# Mutating a minibinder against beta-hydroxyacyl-ACP dehydratase

The target is a beta-hydroxyacyl-ACP dehydratase from unclassified Nitrosomonadales.

Target sequence: MTELKFQFPANHPCAAGHFPGNPIIPGALLLDHALACIAADLSIHNAVWHVKSAKFPQPARPGDEIFAKYTFSPGGEIRFECAVSGNKVLSGIARNQPATGAGLKL

Starting binder: GDYYGEVKSFYIGDYFVYVSFESEDDDDDEDAPAYLFLYARKLSEIDPNNFNPRYMLVRKVTKRARKFFDKFYDELKEEAKELVKELEQ

Modelled complex:
């Protein structure tokens, strides 16, 4: 399993209003950031992810050192997890697929 | 209790868009607050330290709304079009 490390600055504005008095990295941002780091590690340009599942078992907070791990699964899916101090903050399954826009045009 | 979050994603042109349903705790109180967010990022922006996305609270709800997340997701896809238009200027 390949391991990566990243960190949001302790003063990152992402937790403004999420939640007052209890700053937590928004789940969508943590997920997008983790997948971006994985894409970079795999040298995938313009990665487009289909997220099959994502769960956030524990909060991750601005300033935490976050460790991401991923493996390939049969059929080309990527299973990934993020942890803070050994506690899982994100787990999910995603597949890299090209952006088509066919069903989501503006 | 664990933090609860659920995310669905889609694409509008060159933008990766997420809709999330999130609450700050996992107790069984169906009336506890929960939130719907939109997050959009240009696909070409893959620097993990570049925080130039639009992330916004679009609706305050309760935990009971979790079972209607698919409906909210469909509705918020249309609202996301306006967000992307603003980012494209």
């Amino acid at each position: 399993m390949t391991e990566l490390k990243f960190q949001f600055p302790a003063n990152h504005p992402c937790a403004a209003g999420h939640f007052p008095g209890n700053p937590i990295i928004p789940g969508a941002l943590l997920l997008d950031h983790a997948l971006a780091c994985i894409a970079a590690d795999l040298s995938i340009h313009n990665a487009v992810w289909h997220v099959k599942s994502a769960k956030f078992p524990q909060p991750a907070r601005p300033g935490d050192e976050i460790f991401a791990k991923y493996t390939f699964s049969p059929g080309g899916e990527i299973r990934f997890e993020c942890a803070v101090s050994g506690n899982k903050v994100l787990s999910g399954i995603a597949r890299n697929q090209p952006a088509t826009g066919a069903g989501l045009k503006l | 209790g664990d933090y609860y979050g659920e995310v669905k994603s889609f694409y509008i042109g060159d933008y990766f868009v997420y809709v999330s349903f999130e609450s700050e705790d996992d107790d069984d109180d169906e009336d506890a607050p929960a939130y719907l967010f939109l997050y959009a990022r240009k696909l070409s922006e893959i620097d993990p330290n570049n925080f130039n996305p639009r992330y916004m609270l679009v609706r305050k709800v309760t935990k009971r709304a979790r079972k209607f997340f698919d409906k909210f997701y469909d509705e918020l896809k249309e609202e996301a079009k306006e967000l992307v238009k603003e980012l494209e200027q």

All structures and binding effects here are computed predictions, and none has been tested by experiment.

## E22→D, E24→Y, P33→I and V58→R

In the starting binder, the first baseline, E22 hydrogen-bonds to target H18 and the G27 backbone, E24 rests against target F19, and P33 and V58 make no lasting contact. The mutant complex is predicted to be tighter, and it becomes the baseline.

The pose shifts. D22 keeps the bond to target G27, Y24 meets target F19 and I24 and hydrogen-bonds to N22, I33 reaches target F19 and P20, and R58 bonds to the target's A16 backbone. Binder Y35 also gains a bond to the target's G17 backbone. Fuller coverage of this loop probably explains the gain, though no single mutation can be credited.

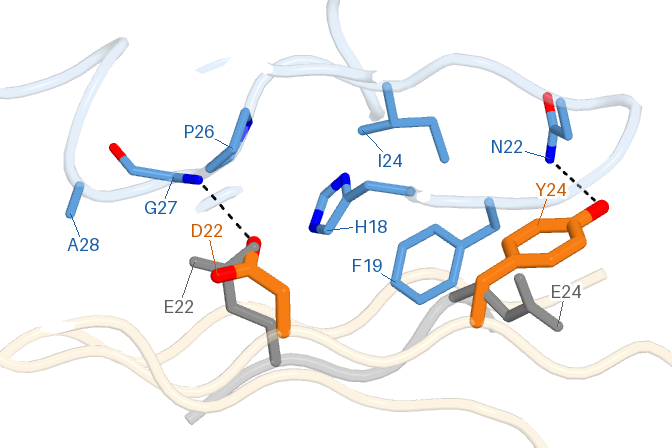
E22→D and E24→Y near target H18, F19, N22 and G27, with old side chains gray, new ones orange and target residues blue. Only one of the repeated predictions is pictured each time, with dashes for its possible hydrogen bonds; the text follows the consensus of the predictions, so the two can differ.

## Y39→L

Binder Y39, on the third strand, lies against target A28, L29 and D32 and hydrogen-bonds to the backbone of A28 and L29. The mutant's interface is predicted to bind better, and L39 is carried forward.

Leucine touches the same helical residues without the hydrogen bonds, and binder M56 now reaches target C14. A compact aliphatic side chain apparently suits this largely nonpolar spot better than a bulky phenol.

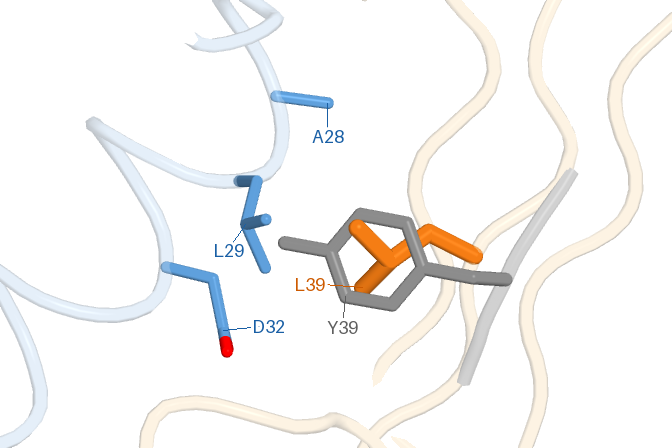
Y39→L beside target A28, L29 and D32.

## L43→I

Binder L43 sits in a loop against target V48. Bearing isoleucine there, the binder is expected to hold the target with about the same strength, so the baseline stays.

I43 adds contact with target N46 and A47, while binder S44 loses a backbone hydrogen bond to target N46. These small changes may cancel.

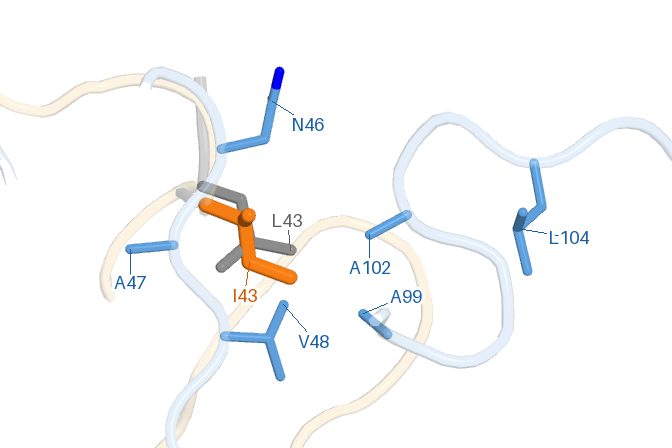
L43→I beside target N46, A47 and V48.

## D22→E, I33→M, A34→N and F51→M

Binder D22 touches target H18 and bonds to the G27 backbone, I33 covers target F19 and P20, and A34 grazes target F19. F51 lies across target F6 through P9 and H33, with a backbone bond to target H12. The predicted effect is much weaker binding, and the mutant is dropped.

E22 bonds to the target backbone at G27 and A28 but leaves H18. M33 loses target P20, N34 holds no contact, and M51 loses target F6 and P9. Thinner packing at several sites plausibly outweighs the added bond.

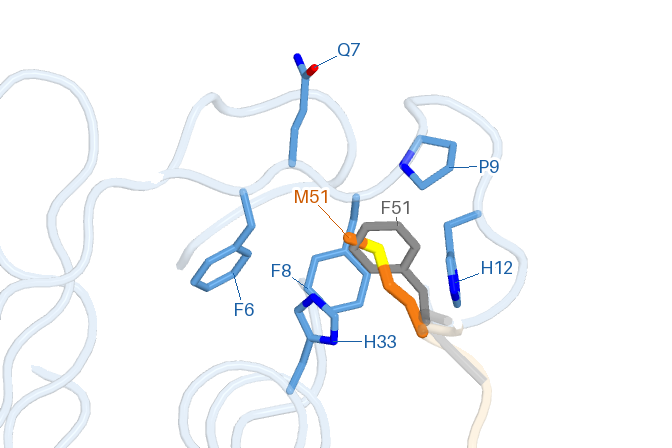
F51→M among target F6, Q7, F8, P9, H12 and H33.

## D14→E, Y35→F and E88→D

Binder D14 and E88 have no stable contact with the target, whereas Y35 lies along target G17, H18 and F19 and hydrogen-bonds to the G17 backbone. This mutant's predicted binding is far weaker than the baseline's, and it is set aside.

No reliable complex emerges, so new contacts cannot be read. Phenylalanine lacks the tyrosine hydroxyl, making the bond to target G17 the natural suspect, but the other mutations may contribute.

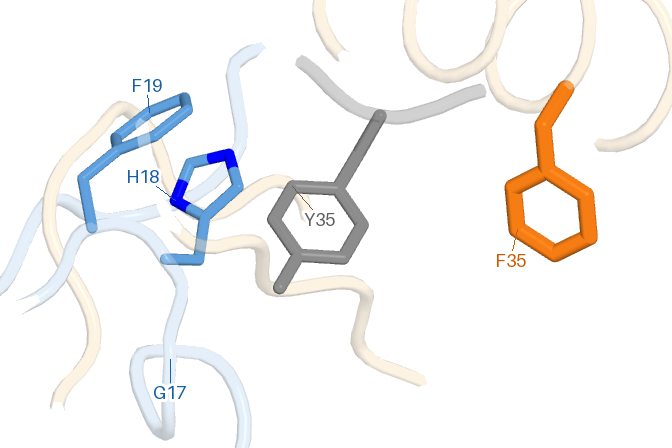
Y35→F overlaid on the baseline pose, with target G17, H18 and F19.

## Y24→F

Binder Y24 touches target F19 and N22 and hydrogen-bonds to N22. Against the baseline, the mutant is predicted to bind worse, so tyrosine stays.

F24 still meets target F19 and N22, and also I24, but cannot form the hydrogen bond. Since only the hydroxyl is removed, that group seems to be useful beside this polar loop residue.

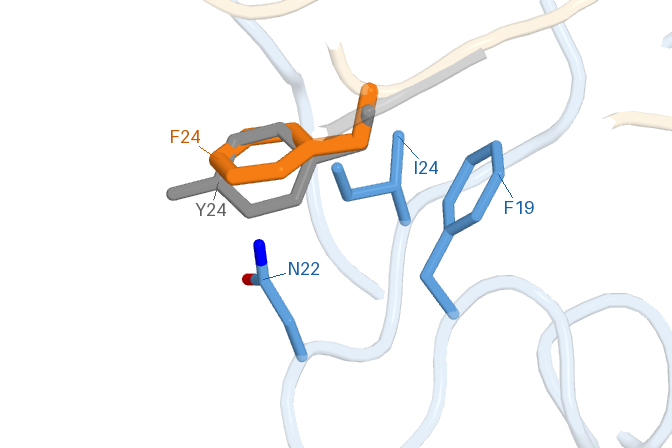
Y24→F beside target F19, N22 and I24.

## L43→I, F51→Y and R58→N

Binder L43 touches target V48, F51 covers target F6 through P9 and H33, and R58 bonds to the target's A16 backbone. The modeled complex is less tight than the baseline, which remains in place.

The binder shifts. Y51 leaves the old patch for target A36 and a hydrogen bond to D32, while binder Y18 loses its own bond to that aspartate. I43 loses steady contact and N58 only brushes target H18. Because L43→I alone is predicted to be neutral, the other mutations are the likelier causes.

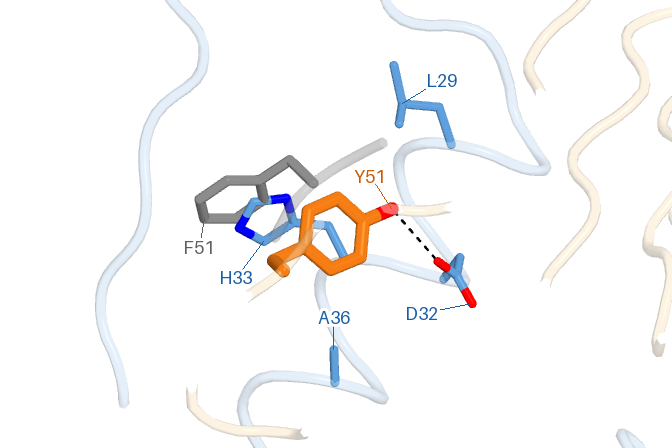
F51→Y near target L29, D32, H33 and A36, with the old binder overlaid on the new pose.

## F16→V, Y24→L, P48→A and F51→I

Binder F16 rests on target W49 and V51, Y24 bonds to target N22, and F51 covers the patch around target F8. P48 touches target C37 and A40 and makes a backbone bond to target H33. The mutant's interface is predicted to bind far worse, and nothing is kept.

The model finds no convincing placement. Removing aromatic rings and a loop-stiffening proline together may cost too much surface and rigidity.

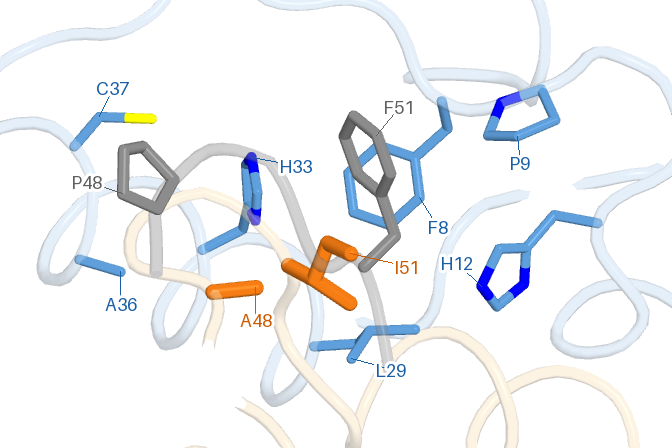
F51→I and P48→A overlaid on the baseline pose, near target F8, H12, H33 and C37.

## D14→Q, Y18→K, D22→N and F51→N

Binder D14 has no steady partner. Y18 lies on target A28 and L31 and bonds to D32, D22 bonds to the target's G27 backbone, and F51 covers the target's F8 patch. With these mutations, the binder is expected to hold the target far less strongly, and the baseline stands.

The pose is too uncertain to interpret. Lysine might seem a good partner for target D32, but it would be a poor cover for nonpolar A28 and L31, which may be part of the cost.

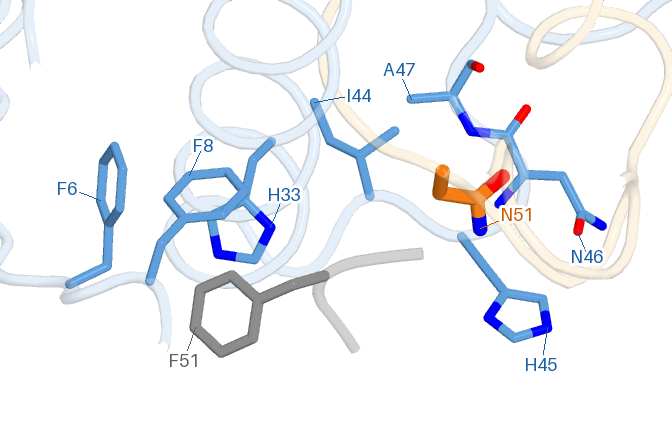
F51→N overlaid on the baseline pose, with target F6, F8 and H33.

## S9→D, Y35→F and P48→V

Binder S9 grazes target V51, Y35 bonds to the target's G17 backbone, and P48 sits against target C37 and A40. The expected effect is that binding gets much weaker, so the mutant is discarded.

Again the complex cannot be placed with confidence. Y35→F and replacement of P48 have each appeared in an earlier mutant with this result, which casts suspicion on both without isolating either.

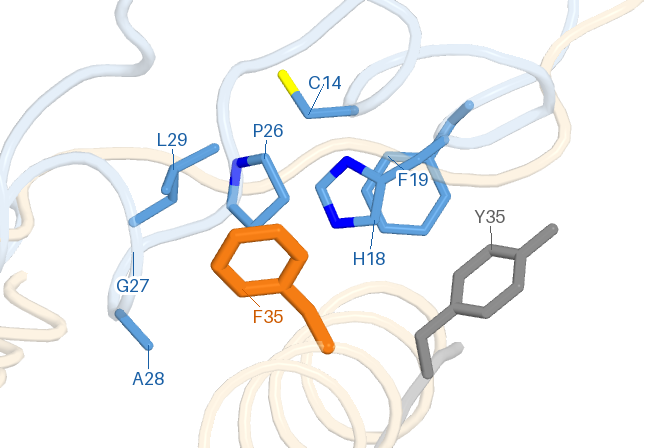
Y35→F overlaid on the baseline pose, near target C14, H18, F19 and P26.

## F16→Q, F51→T and M56→F

Binder F16 touches target W49 and V51, F51 spans target F6 through P9 and H33, and M56 touches target C14. This mutant's computed binding is stronger than the baseline's, and all three mutations are carried forward.

Q16 stays against target W49 and hydrogen-bonds to its backbone. T51 keeps target F8, H33 and the backbone bond to H12, and adds a side-chain bond to H12. F56 covers target P13 as well as C14, and binder S20 gains a bond to the target's A28 backbone. Well-placed polar groups seem to repay the lost rings and some lost bonds, including binder Y18's to target D32, though individual shares are unknown.

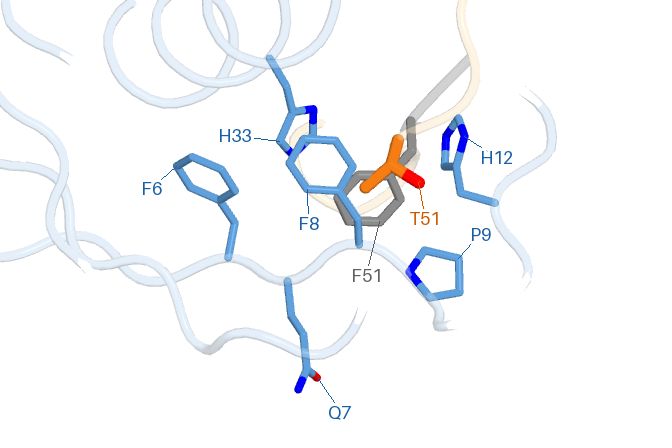
F51→T among target F6, Q7, F8, P9, H12 and H33.

## Y3→M, Y11→R, Y18→F and R41→L

Binder Y3 touches target I24 and P59, Y11 touches target V48, A99 and G103, Y18 covers target A28, L31 and D32, and R41 forms a salt bridge with target D32. Relative to the baseline, predicted binding is far worse, and the mutant is dropped.

M3 and R11 keep most of the old contacts, and F18 extends to target L35 and V51. L41 still touches target D32 but cannot pair with its charge. Covering that carboxylate with only nonpolar side chains is a plausible cause.

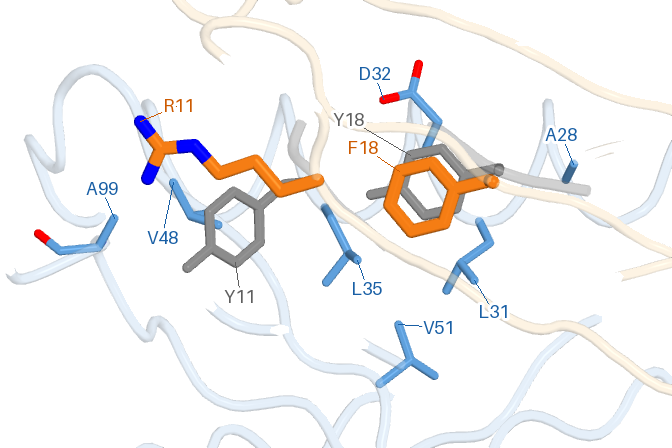
Y18→F and Y11→R near target A28, L31, D32, L35 and V48.

## G5→S, F37→V, L39→M and R59→V

Binder G5 brushes target F56, F37 touches target C14, H18 and P26, L39 lies on target A28, L29 and D32, and R59 has no lasting contact. The mutant complex is predicted to be about as tight as the baseline, which is retained.

S5 settles against target F56, M39 matches leucine's contacts, and neither valine engages the target steadily. Binder Y18 regains its bond to target D32, while binder S20 loses target A28. Gains and losses appear to balance.

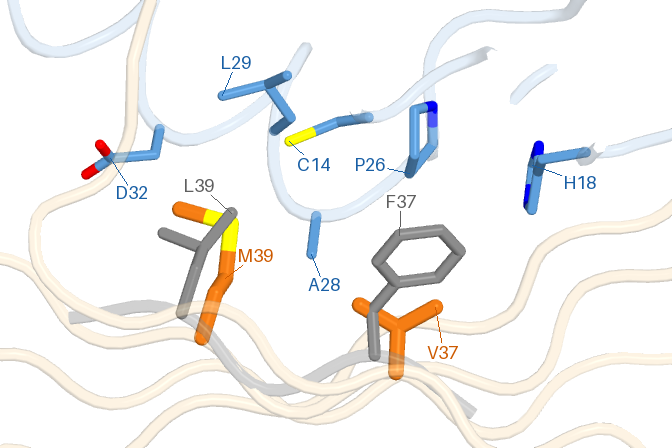
L39→M and F37→V near target C14, H18, P26, A28, L29 and D32.

## Y18→Q, Y35→W, I46→L and R58→A

Binder Y18 covers target A28, L31 and D32, and I46 touches target A40. Y35 and R58 bond to the target backbone at G17 and A16, respectively. The modeled interface binds far worse, and the baseline is unchanged.

W35 preserves tyrosine's contacts and L46 moves to target A36. Q18, however, hardly reaches the target helix, and A58 loses contact with the target loop. Those losses are the likeliest explanation.

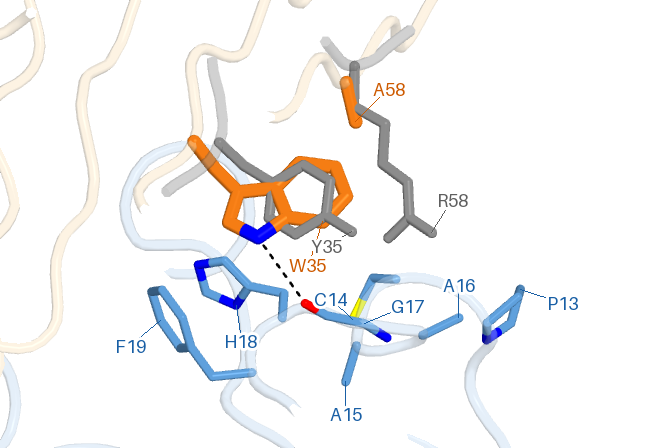
Y35→W and R58→A along target P13 through F19.

## G5→S, F37→V, L43→I and F68→E

Binder G5 brushes target F56, F37 touches target C14, H18 and P26, and L43 touches target N46 and V48. F68, in the binder's helix, makes no stable target contact. Bearing these mutations, the binder is expected to bind more strongly, and it becomes the baseline.

S5 rests on target F56, V37 makes only glancing contacts, and I43 forms a backbone-to-backbone bond with target A47. Binder Y3, T51 and F56 gain target Q58, P9 and P26, respectively, although Y24 loses its bond to target N22. The first three mutations have appeared in neutral mutants and E68 stays off the interface, so the contacts do not identify a cause.

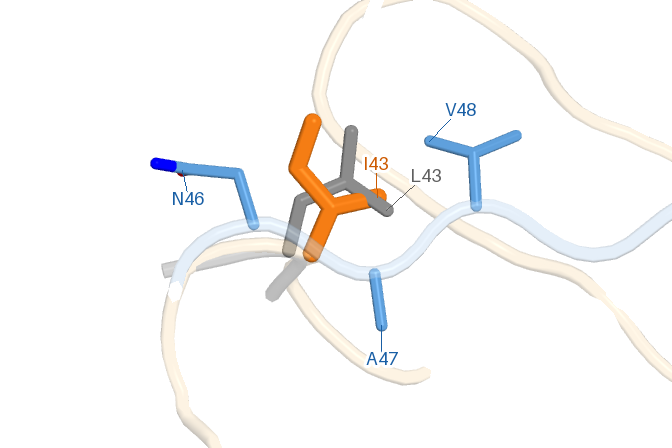
L43→I beside target N46, A47 and V48.

## Q16→F, N50→H, T51→S and R58→W

Binder Q16 bonds to the target's W49 backbone, and N50 grazes target H33. T51 bonds to target H12 and touches F8, P9 and H33, while R58 bonds to the target backbone at C14 and A16. The predicted result is much weaker binding, and none of these is kept.

F16 and W58 touch the target without the hydrogen bonds, H50 has no steady partner, and S51 retains only target H33. Added ring surface apparently cannot replace the polar anchors.

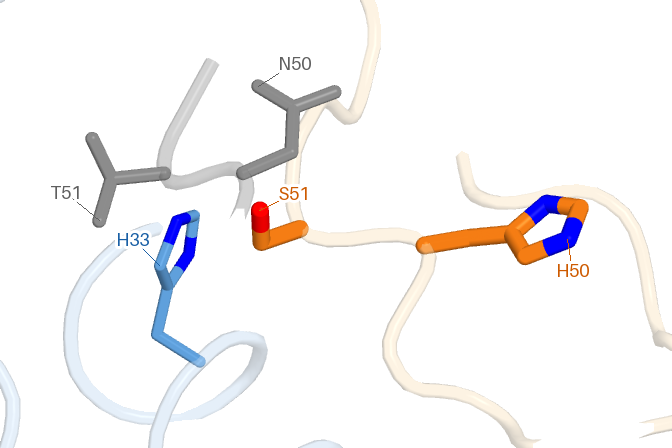
T51→S and N50→H near target H33, with the old binder overlaid on the new pose.

## D2→G

Binder D2, at the start of the first strand, makes no lasting target contact. The mutant's predicted binding is on par with the baseline's, so aspartate stays.

Glycine makes no contact either, consistent with a position outside the interface.

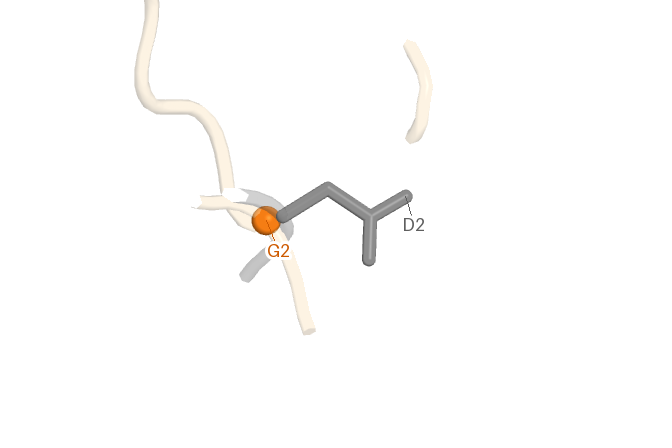
D2→G, with no target residue near enough to be drawn.

## S5→L, Y11→S, I33→V and P53→S

Binder S5 touches target F56, Y11 touches target V48, I33 touches target P20, and P53 touches target C14 and L29. Compared with the baseline, the mutant is predicted to bind worse, and it is not adopted.

L5 keeps target F56, but S11 and V33 only skim their partners and S53 loses its hold. Shrinking these side chains probably leaves nonpolar target surface uncovered.

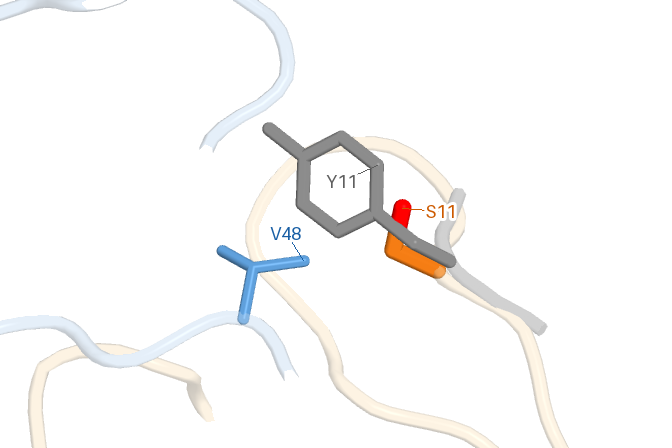
Y11→S beside target V48.

## The resulting design and what the target favors

The best design is the G5→S, F37→V, L43→I and F68→E mutant, which also inherits D22, Y24, I33, R58, L39, Q16, T51 and F56. It is predicted to bind far better than the starting binder, with a confidently modeled interface.

Final binder: GDYYSEVKSFYIGDYQVYVSFDSYDDDDDEDAIAYLVLLARKISEIDPNNTNPRYFLRRKVTKRARKEFDKFYDELKEEAKELVKELEQ

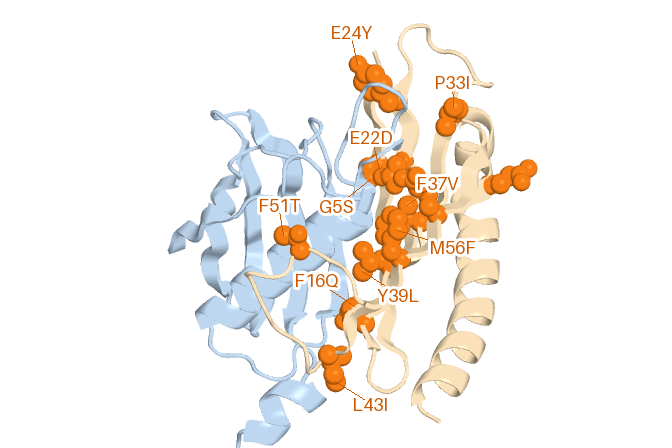
The final complex, with the target pale blue, the binder pale orange and side chains that differ from the start shown as orange spheres.

Over the target helix at A28 through D32, the predictions favor nonpolar cover with polar partners for D32: tyrosine at binder position 18, leucine rather than tyrosine at 39, and arginine at 41. Along target C14 through G27, they favor side chains that combine packing with hydrogen bonding, namely binder D22, Y24, Y35 and R58, supported by nonpolar I33, P53 and F56.

At the edges, the favored design uses binder T51 to bond to target H12, Q16 to reach the target's W49 backbone, and P48 to sit against target C37 and A40. Binder Y11 and a leucine or isoleucine at 43 cover target V48. Binder positions 2, 5 and 37 look more tolerant.

The predictions argue against removing the hydroxyl from binder Y24, replacing binder Y18, P48 or R58, putting phenylalanine at position 35, or leaving target D32 without a polar partner. Of these, only Y24→F is modeled alone, so the rest are inferences from combined mutations.